Student: The target is a bacterial DUF1579 family protein: MIALSAITSLVGTWRGENQLWLAPGEPVRKSETTAEIEIVAHAQFTEMRYQWADEGHPQEGRIILGQSGDDVKAVWFDTWHMANQFMLCDGRVDGGAASVRGAYAAPPGPDWGWRVAFEPRGADAFRFTMYNITPDGQEFLAVEVLYSRTG

The starting design is a 74-residue minibinder: MKLTDKEIRKKVAYEFYKATDADPFKELAEADTDEEAREALRKIASGDPEDNLAPLLFPLAYYIEKARKENEKQ

Here is the predicted structure of the unmutated complex.
Amino acid sequence: MIALSAITSLVGTWRGENQLWLAPGEPVRKSETTAEIEIVAHAQFTEMRYQWADEGHPQEGRIILGQSGDDVKAVWFDTWHMANQFMLCDGRVDGGAASVRGAYAAPPGPDWGWRVAFEPRGADAFRFTMYNITPDGQEFLAVEVLYSRTG
Amino acid sequence: MKLTDKEIRKKVAYEFYKATDADPFKELAEADTDEEAREALRKIASGDPEDNLAPLLFPLAYYIEKARKENEKQ
């Protein structure tokens, strides 16, 4: 059986404004972003590729999702956040939305969690978000894009 | 005794330097002007793959704010 992902409805090309917050109440950092979502690897996976920038310095990331029932596993990287490392994420689909969670090293303290989520908003829009999760379980919005379809 | 915002930033940045041995955190801990602090933060955000420091901006901001709140209770 070919695995499907909740975000297969999002196949296409996208444009939006990347919003990044380092902490609640900090000034937002904004940049233009584009994304492409495709079914890959013999229709067994879905991949999102995106570009953005921080203070004028180009950045890019990719997330590849596989699904078994409602369970999702993903591999994510981003040149700003993960540099040359992968984040292995696990999560679920629910009602057309998908959310996966991994972790990253945050010395001097314990690892922090990181959640990536996709929320379709009709056929031609979706909300793409990422959240920090502190060691004591508090969740803070770190990244938000409202993507509009361009193709 | 209450610390200034600068003193709090310096103390927290020094803890990050101790944990990472990364020069930009030392520079941030030693920064006395806003320009010096911004330059150190820019280096932290640079994206050098071997350093992988940019995501530490998230816990850095969090721990500075936490320290600030604890300082207000003094």

How does it sit on the target?

Tutor: Every structure and outcome here is a model's prediction, plausible but untested by experiment. Binder helix 4 supplies most of the interface. Its F58 lies among target L20, L22, W80, H81, W114, N132 and A142. Binder P55 meets target H81 and Y104, binder P59 meets target A106 and W112, and binder Y62 rests against target W112, T134 and F140. From helix 1, binder F16 and A19 cover the target's loop prolines P107 and P108.

Student: With that as the current lead, what do the binder mutations L56R and Y63F do?

Tutor: Predicted affinity decreases sharply. On helix 4, L56 touches target A106 and P107, whereas arginine keeps only P107. Position 63 is marginal with either ring. Binder A19 and P59 also lose contacts with that target loop, which may be too nonpolar to suit arginine, though the mutations are not separated.

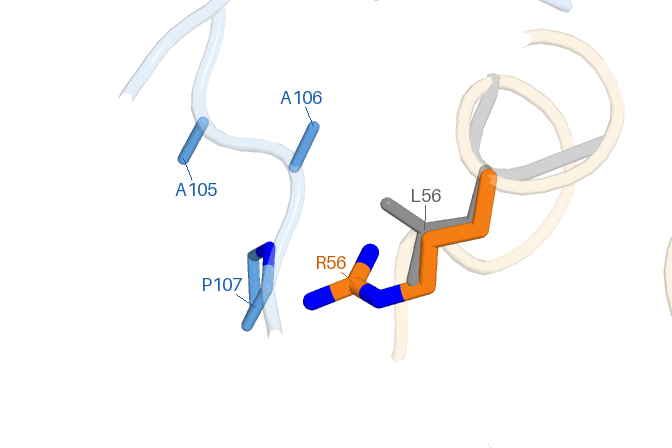
L56R beside target A106 and P107, with the old side chain gray, the new one orange and target residues blue. Here and below, any dashes link polar atoms that lie close in one sampled model; some don't hold up in repeat predictions, and the text doesn't count them.

Student: What about N52R with F58L?

Tutor: The calculation disfavors this mutant. In the binder's loop, R52 keeps target A83 and adds Q85. Leucine at 58, however, loses target L20, H81 and A142, and binder P55 leaves target Y104. The smaller side chain probably fills this largely hydrophobic site less well than a ring.

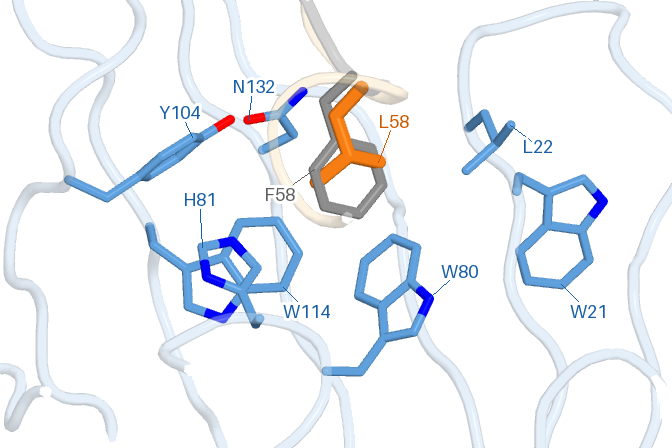
F58L among target L22, W80, H81, W114 and N132.

Student: And P49S with N52Y?

Tutor: Predicted affinity is essentially unchanged. Serine gives up proline's contact with target N84, while tyrosine meets target A83 as asparagine does. Binder F58 trades target L20, W80 and W114 for A23, P24 and W112, suggesting that its ring has more than one acceptable seat.

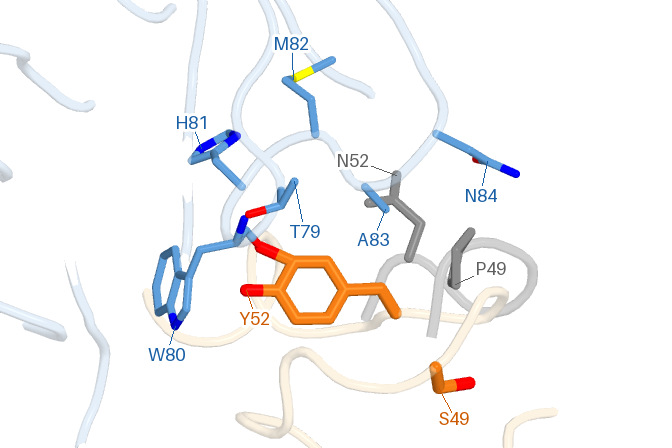
N52Y and P49S near target M82, A83 and N84.

Student: How does the combination of N52M, A54Y and L57E fare?

Tutor: It comes out about level with the current lead. M52 leaves target A83, and E57 keeps target L22 but loses W80. Y54 exchanges target W80 for M82 and a hydrogen bond to the target's A105 backbone. The binder shifts, and the gains may simply offset the losses.

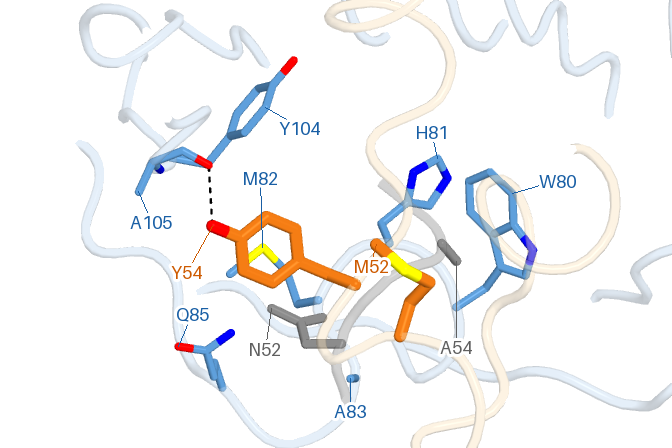
A54Y and N52M with target W80, M82, A83 and A105.

Student: What happens with A54S and L56Y?

Tutor: Predicted affinity decreases. S54 stays against target W80 and adds a hydrogen bond to its backbone, but Y56 loses target A106, as arginine does. Leucine may fit that loop better, although the pair leaves serine's own effect unclear.

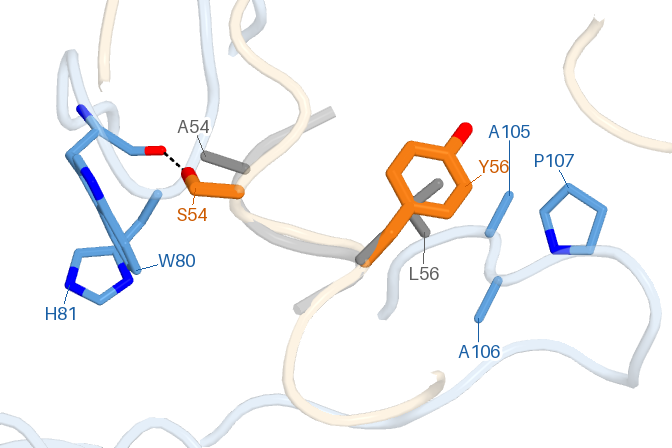
L56Y and A54S near target W80, A106 and P107.

Student: Suppose F16W accompanies F58L.

Tutor: That pair is disfavored by the calculation. On helix 1, tryptophan keeps target P108 but loses P107. L58 retains only target N132, and binder A61 parts from target L22. Both mutants containing F58L fall behind, which points toward a need for the ring without isolating it.

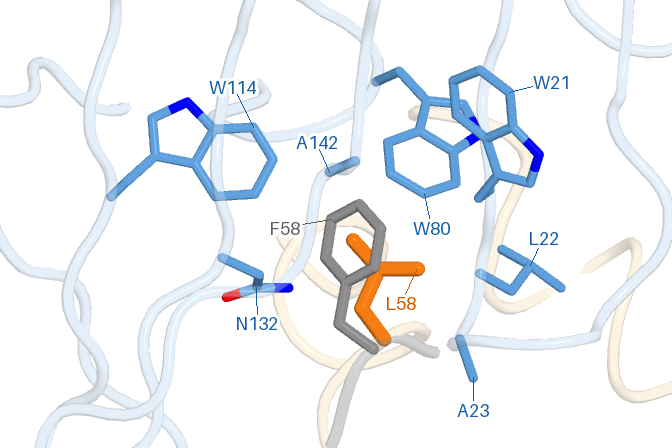
F58L with target L22, W80, W114, N132 and A142.

Student: What about A45L, N52Y and A61M?

Tutor: The calculation has no real preference between this and the current lead. On helix 3, A45 only grazes the target, while leucine reaches target L22 and W80. Y52 adds target M82, and M61 moves from target L22 to A23. Extra nonpolar contact at these positions apparently brings no net benefit.

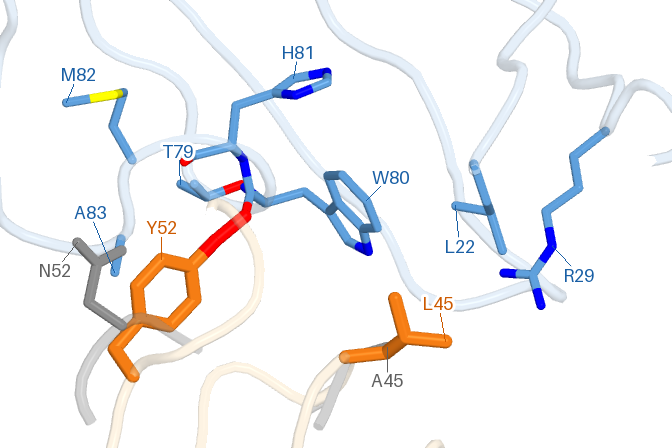
N52Y and A45L near target L22, W80, M82 and A83.

Student: And P55L, L57F and P59F together?

Tutor: They are strongly disfavored. The model cannot place this mutant reliably, so its contacts are unknown. The original residues face target H81 and Y104, L22 and W80, and A106 and W112, respectively. Enlarging them all could crowd helix 4 off the surface, but no single mutation can be blamed.

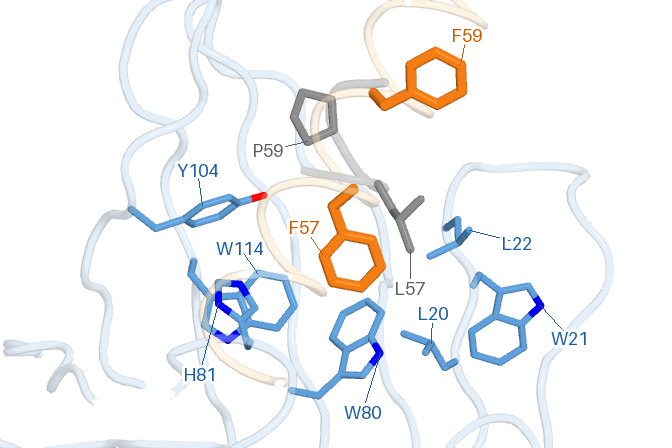
L57F and P59F, laid onto the current lead's pose, with target L22, W80, H81 and Y104.

Student: What comes of A54I, F58V and Y62T?

Tutor: There is a large decrease in predicted affinity, again without a trustworthy placement. The mutant removes the ring at 58 and the ring that meets target W112, T134 and F140. All the replacements are also beta-branched, which tends to destabilize helices, so both filling and folding may suffer.

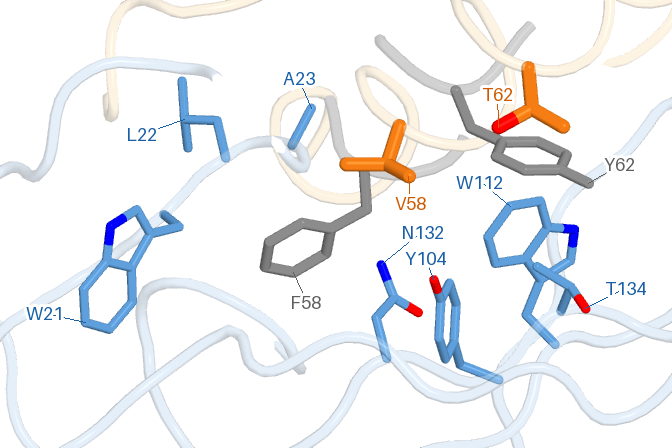
F58V and Y62T with target L22, W112, N132 and T134.

Student: How about P55A with F58I?

Tutor: Predicted affinity decreases steeply. A55 keeps target H81 but no longer reaches Y104. I58 touches target L22, W112 and N132, losing neighbors that include W80, H81 and W114. Shrinking both side chains probably leaves this aromatic surface underfilled.

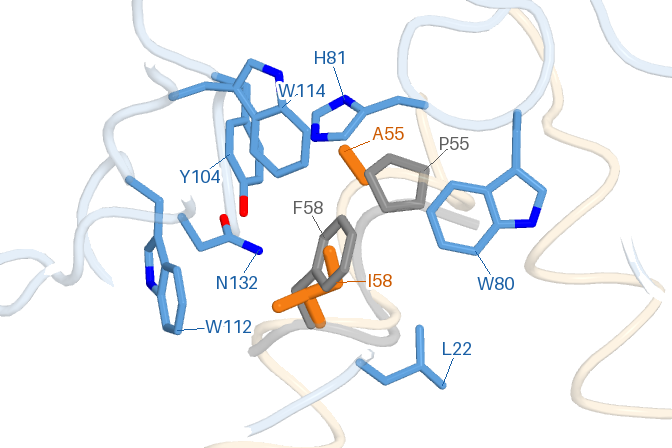
F58I and P55A among target L22, H81, Y104, W112 and W114.

Student: What do A54E, L56F and F58P do?

Tutor: The calculation disfavors them heavily. Binder E54 still touches target W80 but brings a negative charge close to the target's D54. F56 only brushes target P107, P58 meets just target W112, and the binder shifts. Repulsion, the missing ring and a new proline within the helix could each contribute.

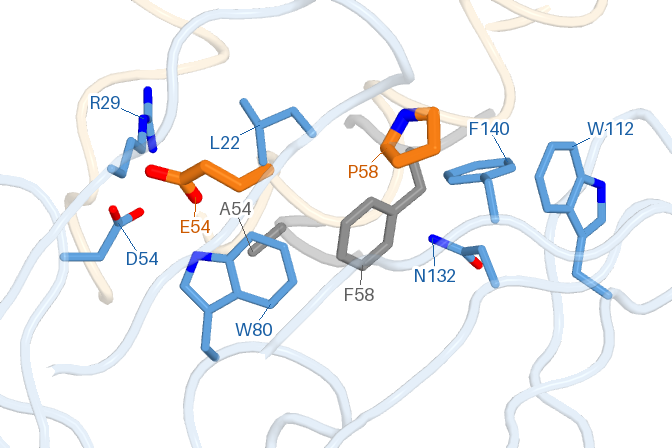
F58P and A54E near target D54, W80 and W112.

Student: And A19K, N52Y and P59A?

Tutor: Predicted affinity decreases greatly. K19 loses target P107, A59 keeps target W112 but loses A106, and the pose moves. Y52 still meets target A83. Since N52Y also appears in neutral mutants, suspicion falls on the other mutations, which both uncover the target's proline-rich loop.

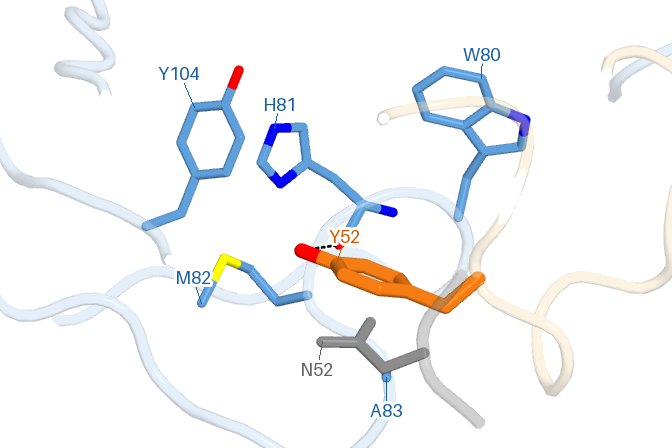
N52Y beside target H81, M82 and A83.

Student: What about A19W, G47M and P55T?

Tutor: This mutant is disfavored. In the binder's loop, methionine reaches target W80, where glycine makes hardly any contact. But W19 loses target P108, and T55 loses target Y104, as alanine does. Those losses may outweigh the addition.

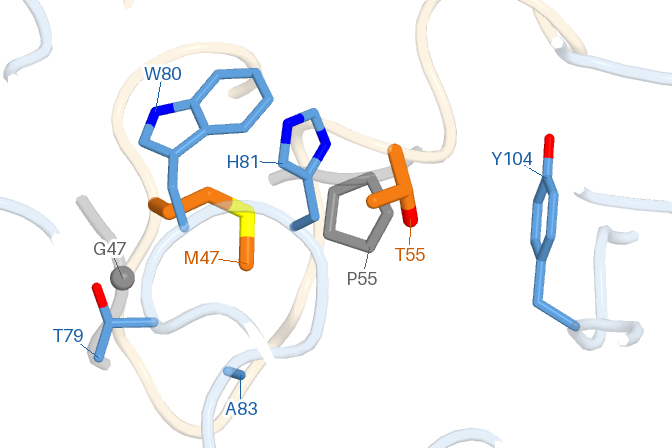
P55T and G47M with target T79, W80, H81 and Y104.

Student: How does F16L with P59S compare?

Tutor: It is strongly disfavored by the calculation. L16 loses target P107. S59 hydrogen-bonds to the backbone of target A106 and P107, but gives up proline's nonpolar contact with A106 and W112. Binder A19, P55 and Y62 lose contacts too. Polar bonds seem a poor substitute for close packing here.

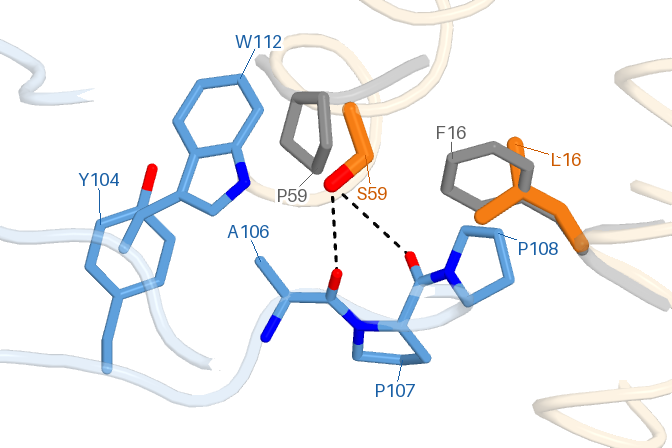
P59S and F16L near target A106, P107, P108 and W112.

Student: And E15I, G47S and N52Y?

Tutor: Predicted affinity decreases. I15 settles against target P108, which glutamate only skims, and Y52 adds target M82. S47 makes no lasting contact, where glycine just brushes target T79. These contacts do not explain the decline.

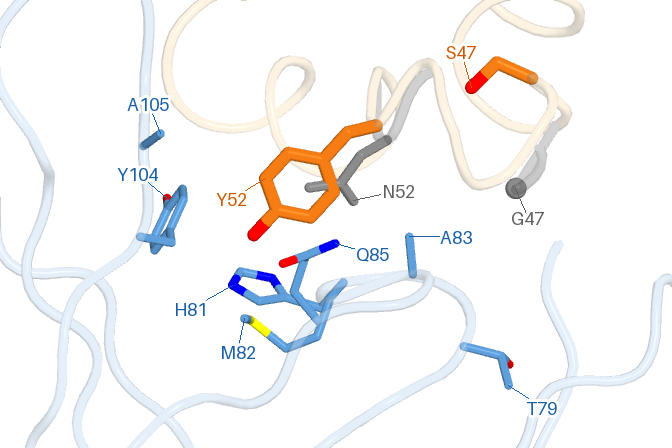
N52Y and G47S near target T79, M82 and A83.

Student: What happens with K18E, L53V and P55L?

Tutor: Predicted affinity increases, and this mutant becomes the current lead. L55 keeps proline's contacts with target H81 and Y104 and extends to W114, which binder F58 now leaves. Binder L56 gains target Y104, and the backbone of binder A45 hydrogen-bonds to target W80. Positions 18 and 53 have no steady partner before or after, so better filling by leucine is the likeliest cause, though indirect effects remain possible. The earlier setback involving P55L may therefore reflect its companions, L57F and P59F.

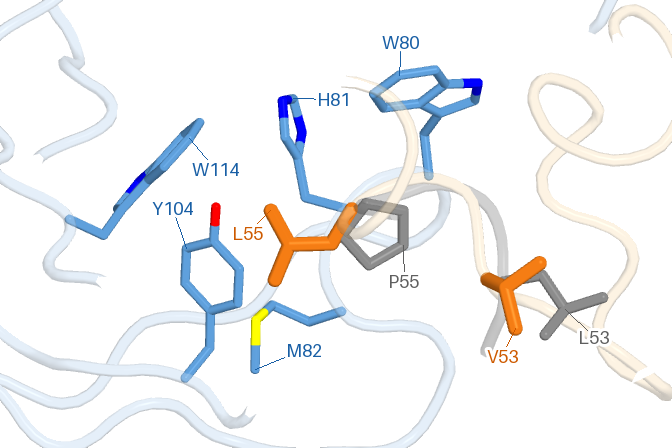
P55L and L53V with target H81, Y104 and W114.

Student: On that new background, what do A54S and L57T do?

Tutor: The calculation favors the pair, and both join the current lead. S54 keeps alanine's contact with target W80 and adds a hydrogen bond to its backbone. Where L57 rests on target L22, threonine only grazes L22 and W80, and binder N52 gains target M82. The hydrogen bond may help, but it also forms in the disfavored mutant containing L56Y, so serine alone cannot take the credit.

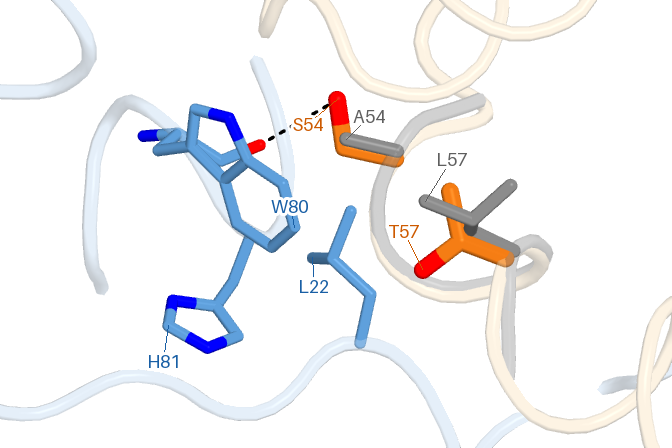
A54S and L57T beside target L22, W80 and H81.

Student: Which design is best overall?

Tutor: The one carrying K18E, L53V, A54S, P55L and L57T, which has higher predicted affinity than the start and a confidently modelled interface. Its sequence is: MKLTDKEIRKKVAYEFYEATDADPFKELAEADTDEEAREALRKIASGDPEDNVSLLTFPLAYYIEKARKENEKQ

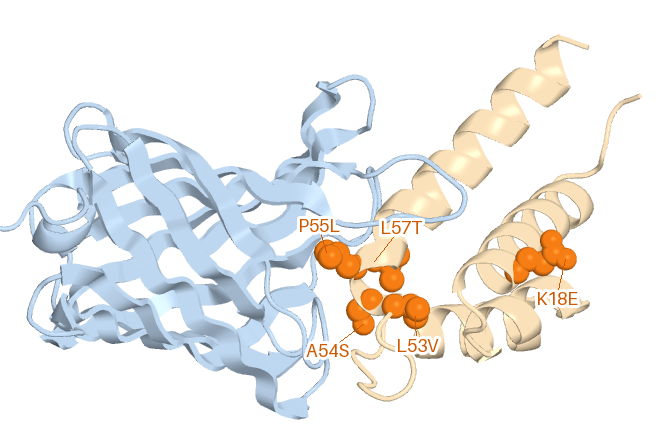
The whole final complex, with the target pale blue, the binder pale orange and side chains that differ from the start as orange spheres.

Student: So what does this target want from a binder?

Tutor: The predictions favor a helix that fits nonpolar side chains against the target's aromatic surface, though every mutant combines mutations, so individual preferences are inferred. Leucine suits binder position 55, reaching target H81, Y104 and W114. Phenylalanine suits 58, finally sitting among target L22, A23, P24, W112, N132 and F140. Proline suits 59, against target Y104, A106 and W112, while binder Y62 and Y63 flank target W112.

Around that core, the predictions favor keeping binder F16, A19 and L56 along the target stretch from Y104 to P108. They also favor a small hydrogen-bonding serine at 54, facing target W80, paired with threonine at 57. Binder position 52 appears more tolerant.

They argue against shrinking binder 55 or 58, replacing P59, putting charged or bulkier residues at 19 or 56, and placing an acid near target D54. New contacts at the edges do not appear to make up for losses in the core.